Researcher: The target is a DUF3168 domain-containing protein from Alphaproteobacteria: MNLKADLRARLAADTAIAALVGNAVSWFEKNRADGYPCLILNTIEPGRDYTHEGPDGLDNPRIQFDCYGTTDVQADALALAVRDEMEGSGVWGGSRFGPGFLESENSFTEGEQDGGQRLYRVSLDFTFYHSAI

The starting nanobody, numbered sequentially along its chain, is: QVQLVESGGGVVQAGGSLRLSCAASGSDFSLLIMAWYRQAPGNVRRLVAAIGFDPSITNYEDSVRGRFTISRDNAENTVSLQMNSLKPEDTAIYYCNVIGFNRRGRRRTDSWGQGTQVTVSS

Here is the predicted structure of the unmutated complex.
């Protein structure tokens, strides 16, 4: 069971996210073949939880969702779609996801240098419970 | 807030073509994500195709990929679904769906058309 693969699949299956970024959802860095807009995922805290019975397979990670657009409207729309999806819960692949909680949201402008394309980024940090099923 | 008018459904023989159209009013169309869903009898409503803000970003259900084409015309506030090589299993009620984003409230909203019947006979 792989949280990273299952979270990517969850996000890629959402209608609004897919309509905004297509298949451009990836961990850590944008795939070279992908364009913008795109969604990049990073683990901020792996969130390993233990009980007095030992590790129970229940984690509470903090994941950062970097929502890139070539306009501020695209980045904002992607961020809202991600927020809406991550506040829900369900099962994808071999993973059960609890409701997500937005921990932070920050906006940035990137990438414009000497006539290069300006990028807009909204970074969302979510925490959620995750377990293998 | 967003009103949707669907058209173009009907009865066609297998192998034929239809073009569905959905006109949206009451919102800035350029901020909307548009999609077509379908619901066959006894089944849940399922995504057929979606088109993003950038009309070059499209997504299709596997069973329609290569046969159906979604497109949008922002000047006319219209989304279309060109359906070619139709099969009996494409028979369903087709629904236009638009997703708007309320930036002030940081919420999305979904709007749905009334549905248009597509029937593909053998």
């Amino acid at each position: 069971m792989n949280l990273k693969a299952d979270l990517r699949a969850r996000l890629a299956a959402d209608t609004a996210i897919a309509a905004l970024v297509g298949n451009a959802v990836s961990w850590f860095e944008k795939n070279r073949a992908d364009g913008y807009p795109c969604l990049i995922l990073n683990t901020i805290e792996p969130g390993r939880d233990y009980t007095h019975e030992g590790p129970d397979g229940l984690d509470n990670p903090r994941i950062q969702f970097d929502c890139y657009g070539t306009t501020d409207v695209q980045a904002d729309a992607l961020a809202l779609a991600v927020r809406d999806e991550m506040e829900g819960s369900g099962v994808w692949g071999g993973s059960r996801f609890g409701p997500g909680f937005l921990e932070s949201e920050n906006s940035f402008t990137e990438g414009e240098q000497d006539g290069g394309q300006r990028l807009y980024r909204v970074s969302l940090d979510f925490t959620f419970y995750h377990s293998a099923i | 807030q967003v009103q949707l008018v669907e058209s173009g459904g009907g009865v066609v023989q297998a192998g034929g073509s239809l073009r569905l159209s959905c006109a949206a009013s009451g919102s800035d169309f350029s901020l909307l994500i548009m999609a077509w869903y379908r619901q066959a009898p006894g089944n849940v409503r399922r995504l057929v195709a979606a088109i993003g803000f950038d009309p070059s970003i499209t997504n299709y259900e596997d069973s329609v990929r290569g046969r159906f084409t979604i497109s949008r015309d922002n000047a006319e506030n219209t989304v279309s679904l060109q359906m070619n090589s139709l099969k009996p299993e494409d028979t369903a009620i087709y629904y236009c769906n638009v997703i708007g984003f309320n930036r002030r409230g940081r919420r999305r909203t979904d709007s749905w058309g009334q549905g248009t019947q597509v029937t593909v006979s053998s």

Modeller: Every structure and binding effect here is computed, not measured.

Researcher: Do I to M at position 33, N to M at 59 and R to F at 106 hurt or help binding?

Modeller: They are predicted to hurt badly. In the starting design, our incumbent, I33 in CDR1 rests against target A16, A19 and L20. N59 in CDR2 hydrogen-bonds to the backbone of target A18, and R106 in CDR3 forms a salt bridge with target E105. The variant cannot be placed reliably. Losing both polar links may matter, but no substitution is isolated.

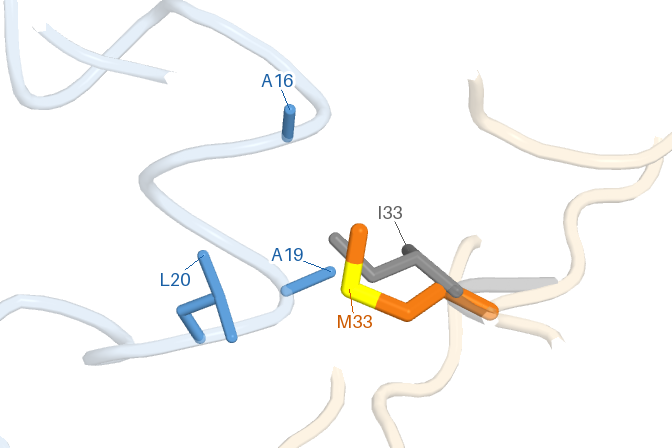
I to M at 33 beside target A16, A19 and L20, with the old side chain gray, the new one orange and target residues blue. These views use one predicted model apiece and draw its polar contacts as dashes; the description keeps to bonds found in a majority of the models.

Researcher: Do G to A at 52 and I to Q at 57, both in CDR2, reduce affinity?

Modeller: Yes, predicted affinity decreases, and the binding position becomes uncertain. G52 grazes target A19, while I57 lies against target L20 and P37. A polar glutamine may suit that greasy patch poorly, or alanine may crowd the loop.

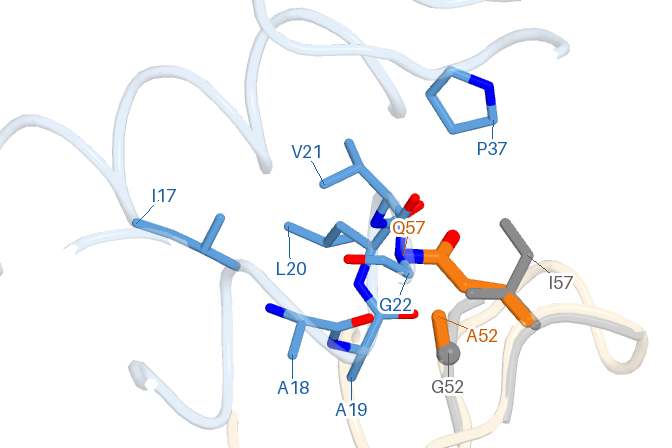
I to Q at 57 and G to A at 52, overlaid on the incumbent's pose near target A19, L20 and P37.

Researcher: Does a design with F to P at 53, F to I at 101 and R to K at 103 outperform the incumbent?

Modeller: No, it is predicted to underperform by far, with no dependable placement. F53 in CDR2 covers target L20, V73 and Q74. In CDR3, F101 covers target A77, L80 and A81, and R103 pairs with target D72 and D76. Lysine keeps the charge, but removing two rings probably costs much nonpolar contact.

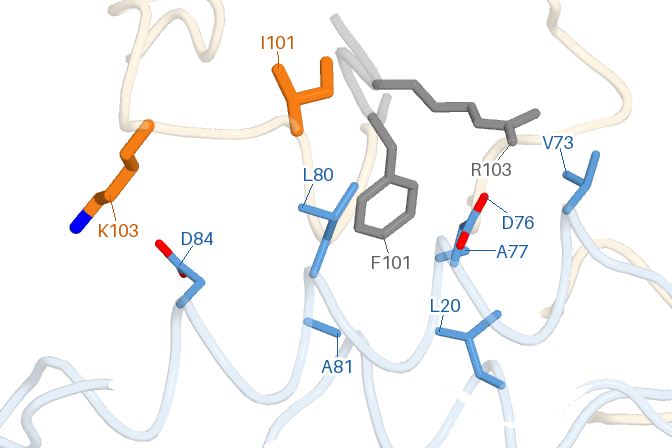
F to I at 101 and R to K at 103, overlaid on the incumbent's pose near target D76, A77, L80 and A81.

Researcher: Do R to N at 106 and R to Y at 107, in CDR3, raise binding?

Modeller: They don't; they lower predicted binding sharply, leaving the complex ill-defined. R107 only brushes target L80. R106 leans on that leucine and reaches target E105, though it sits near the like-charged target R83. Short, neutral asparagine would relieve that repulsion but give up the salt bridge, perhaps a poor trade.

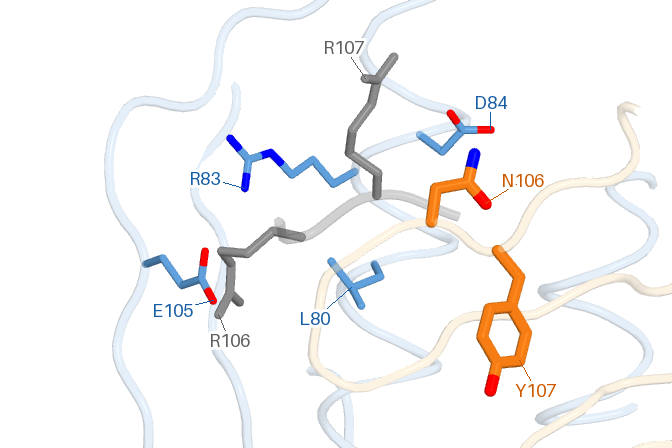
R to N at 106 and R to Y at 107, overlaid on the incumbent's pose near target L80, R83 and E105.

Researcher: How does affinity change with F to D at 101 and R to T at 103?

Modeller: Predicted affinity falls steeply, and no trustworthy arrangement emerges. Aspartate would bring a charge to the nonpolar helix face at target A77, L80 and A81, while threonine cannot form salt bridges with target D72 and D76. Either could be responsible.

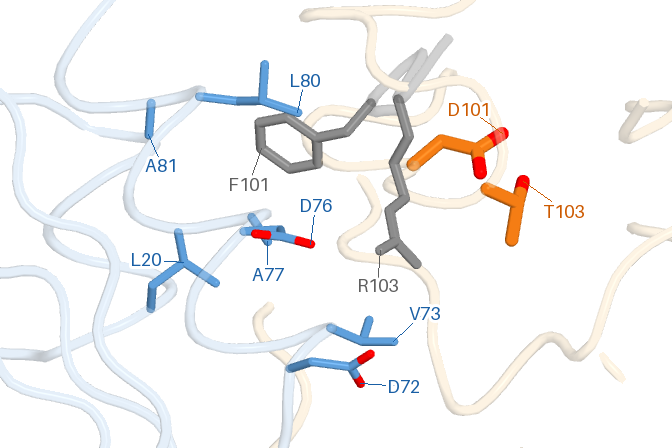
F to D at 101 and R to T at 103, with target D72, D76, A77, L80 and A81.

Researcher: What is the consequence of F to Y at 53, D to G at 54 and F to V at 101?

Modeller: Greatly reduced predicted binding, with the placement unresolved. D54 in CDR2 only skims target Q74, though glycine could loosen the loop. Tyrosine adds a hydroxyl near target L20 and V73, and valine is probably too small to replace the ring across target A77, L80 and A81.

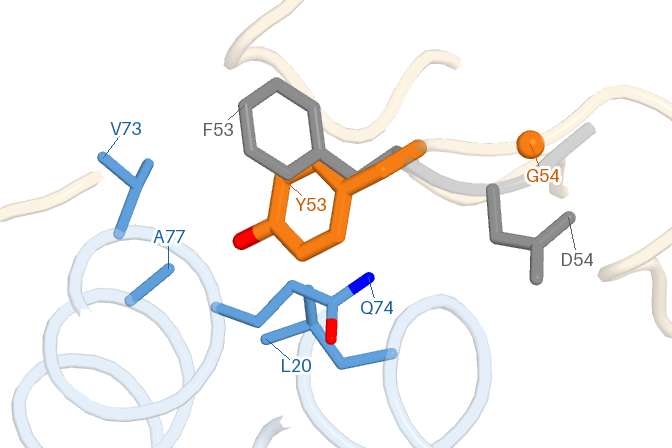
F to Y at 53 and D to G at 54, overlaid on the incumbent's pose near target L20, V73 and Q74.

Researcher: Does L to A at 32, in CDR1, hurt or help?

Modeller: It is predicted to help, so this design becomes the incumbent. Neither side chain makes lasting contact with the target, so contacts don't explain the gain. The smaller residue might let CDR1 settle differently.

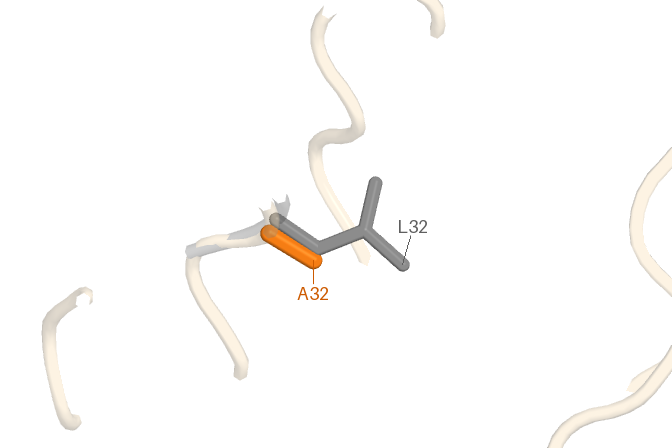
L to A at 32, with no target residue near enough to draw.

Researcher: Do I to G at 99, F to Q at 101 and G to L at 105, all in CDR3, reduce affinity?

Modeller: Yes, predicted affinity drops heavily, and the docking is uncertain. I99 lightly touches target A16, and the binder's G105 grazes target D76 and L80. Glutamine puts a polar group where F101 meets target A77 and L80, and moving a glycine may also reshape the loop.

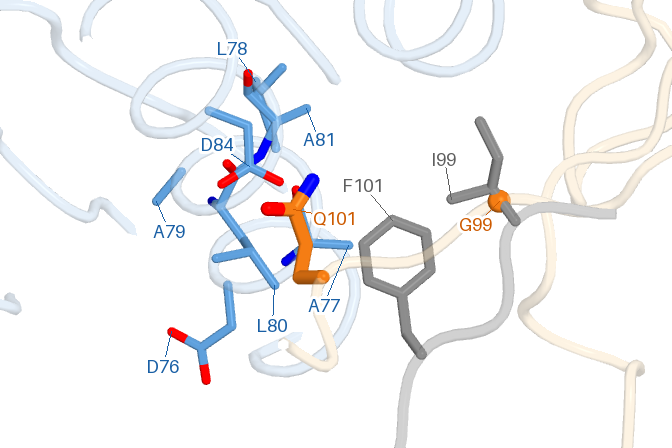
F to Q at 101 and I to G at 99, overlaid on the incumbent's pose near target A77, L80 and A81.

Researcher: Does I to V at 57, with F to W at 101 and R to M at 106, outperform the incumbent?

Modeller: No, it is predicted to fall far short and has no clear binding position. In this incumbent, I57 meets target A19 and L20, and R106 merely brushes target L80. Valine shortens the first contact, methionine removes a charge, and tryptophan may be too bulky against target A77 and L80. Hydrophobicity alone seems insufficient.

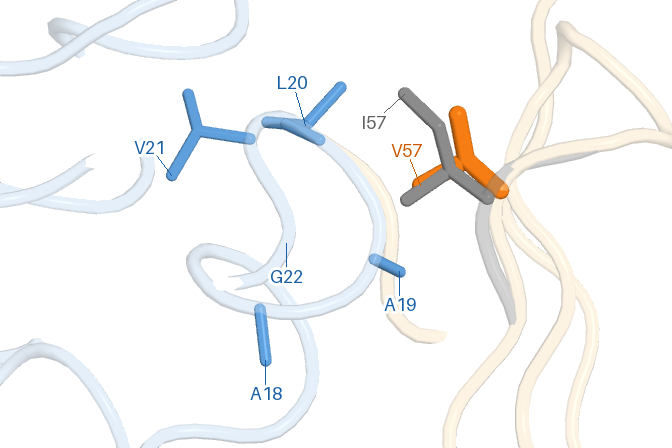
I to V at 57, overlaid on the incumbent's pose near target A19 and L20.

Researcher: Do I to V at 33 and G to R at 105 raise binding?

Modeller: They do in the prediction, and both carry forward. V33 keeps target A19 and L20 but lets go of A16. The binder's R105 has no persistent contact, losing glycine's slight touch on target D76 and L80. Meanwhile R103 gains a salt bridge with target D72 and nestles against V73 and D76. The benefit may lie in that better seating, though neither substitution can claim it alone.

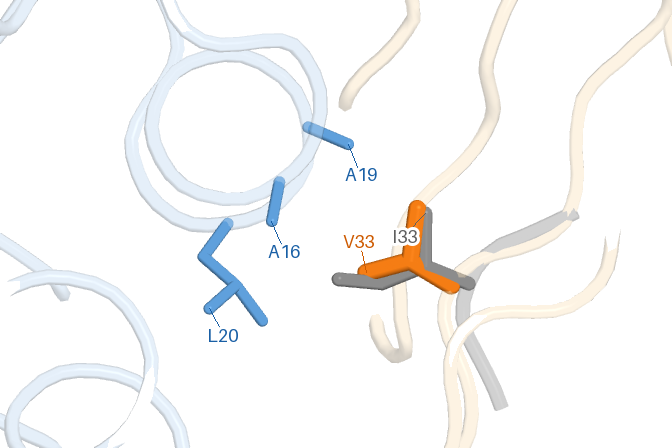
I to V at 33, with target A16, A19 and L20.

Researcher: How does affinity change with R to S at 108, in CDR3?

Modeller: Predicted affinity falls a long way, and the nanobody can no longer be placed with confidence. R108 lies against target D84 and forms a salt bridge with it. Serine has neither the reach nor the charge. As the only substitution, it gives good reason to infer that this arginine is an anchor.

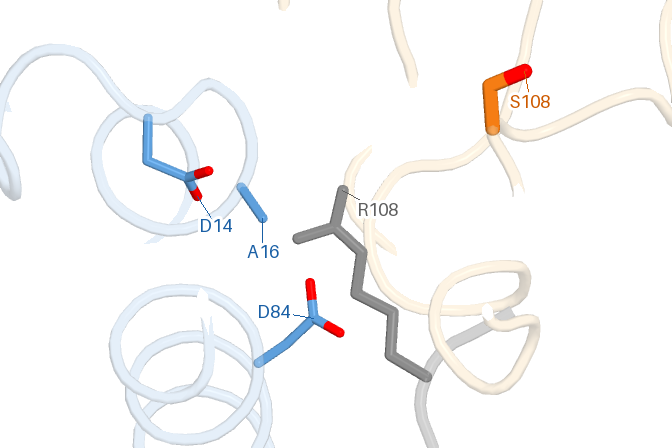
R to S at 108, overlaid on the incumbent's pose near target D14 and D84.

Researcher: What follows from N to T at 59, F to Y at 101 and N to T at 102?

Modeller: Reduced predicted binding. T59 only skims target A18 and A19, and T102 loses asparagine's faint touch on target L80. Y101 keeps target A77 and L80 but loses A81, perhaps because its hydroxyl shifts the ring. I57 picks up target V21, but framework Y37 loses its hydrogen bond to target T15, and R103 no longer rests against target D76.

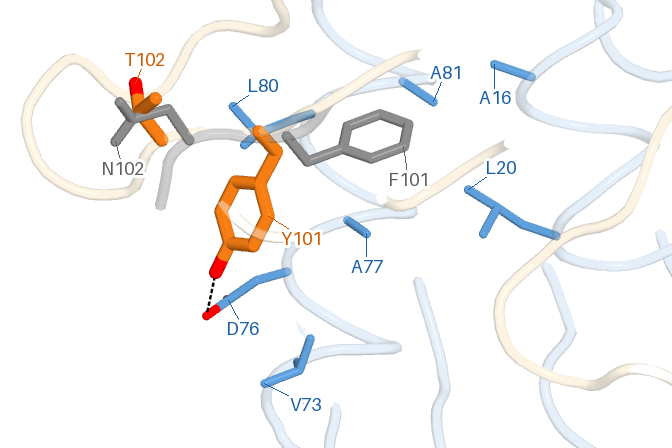
F to Y at 101 and N to T at 102, with target A77, L80 and A81.

Researcher: Do S to R at 30 and M to L at 34 in CDR1, with R to A at 104 in CDR3, hurt or help?

Modeller: They are predicted to help, giving a new incumbent. None of these positions holds a stable contact before or after. I57 even loses target L20, and R106 loses a backbone hydrogen bond with target R83, so the contacts leave this gain unexplained.

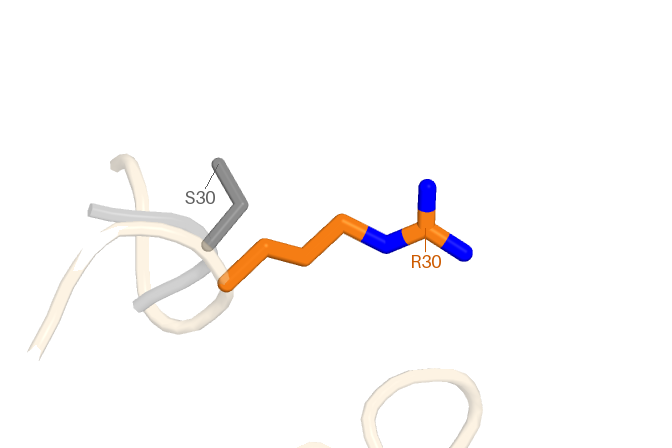
S to R at 30, with no target residue within drawing range.

Researcher: Do I to L at 57 and F to H at 101 reduce affinity?

Modeller: Yes, predicted affinity decreases greatly, with no reliable complex. I57 here meets target A19, while F101 spans target L20, A77, L80 and A81, linking two helices. Histidine's smaller, more polar ring probably suits that surface poorly, though leucine's different branching could contribute.

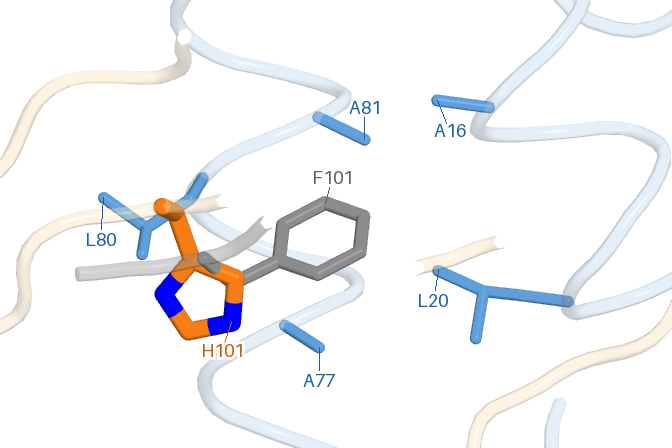
F to H at 101, with target L20, A77, L80 and A81.

Researcher: Does A to S at 35, with I to Y at 51 and R to D at 108, outperform the incumbent?

Modeller: No, it is predicted to do far worse, and its position is undetermined. A35 in CDR1 and I51 in CDR2 just graze target T15 and A19, respectively. R108 pairs with target D14 and D84, so aspartate would turn attraction into repulsion. That fits the serine result, although the other substitutions may add to the loss.

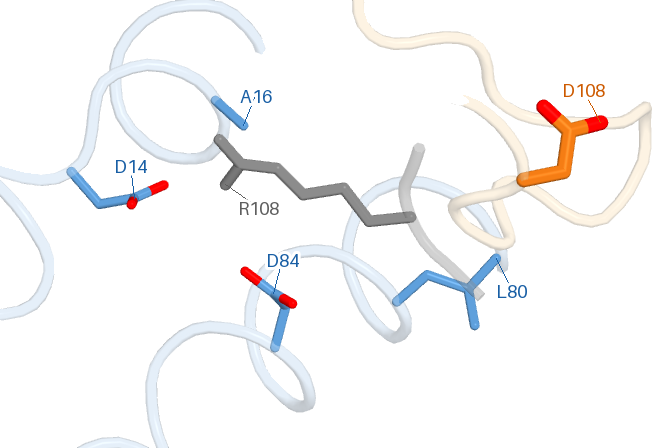
R to D at 108, overlaid on the incumbent's pose near target D14 and D84.

Researcher: Do F to L at 53, N to K at 59 and N to D at 102 raise binding?

Modeller: They do, by prediction, and all are kept. L53 retains target L20 but gives up A77. K59 rests against target A18, which asparagine was only brushing, and D102 still just skims target L80. I57 regains target L20 and P37. A smaller residue at 53 may let CDR2 sit closer, but the credit can't be divided.

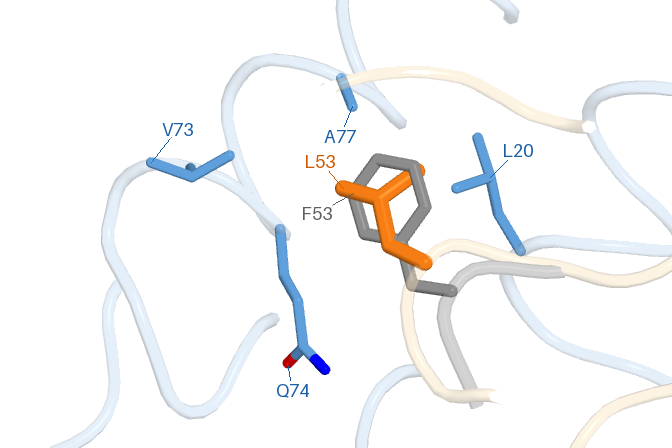
F to L at 53, with target L20, V73, Q74 and A77.

Researcher: Which design is best overall?

Modeller: That last one, predicted to bind far better than the start, with a confidently modelled interface. It carries R30, A32, V33, L34, L53, K59, D102, A104 and R105: QVQLVESGGGVVQAGGSLRLSCAASGSDFRLAVLAWYRQAPGNVRRLVAAIGLDPSITKYEDSVRGRFTISRDNAENTVSLQMNSLKPEDTAIYYCNVIGFDRARRRRTDSWGQGTQVTVSS

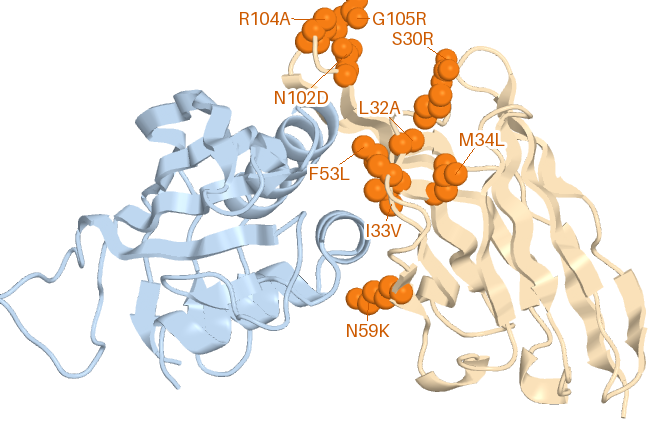
The final complex, with the target pale blue, the binder pale orange and side chains changed from the start as orange spheres.

Researcher: What does this target want from a binder?

Modeller: The predictions favor nonpolar side chains over its two helices, with positive charges at the acidic edges. Binder V33, L53 and I57 gather around target L20, while F101 bridges it to target A77, L80 and A81. Binder L31, I99 and K59 cover target V73, A16 and A18, respectively, and framework Y37 and L47 meet target T15. Arginines at 103, 106 and 108 pair with target D72 and D76, with E105, and with D14 and D84, in that order.

Above all, the predictions favor keeping R108, whose replacement is costly on its own. They also argue against replacing F101, even with another ring, or I57, R103 or R106, though those changes always come with others. Improvements appear where these anchors stay and the surrounding residues change, including some that never hold the target.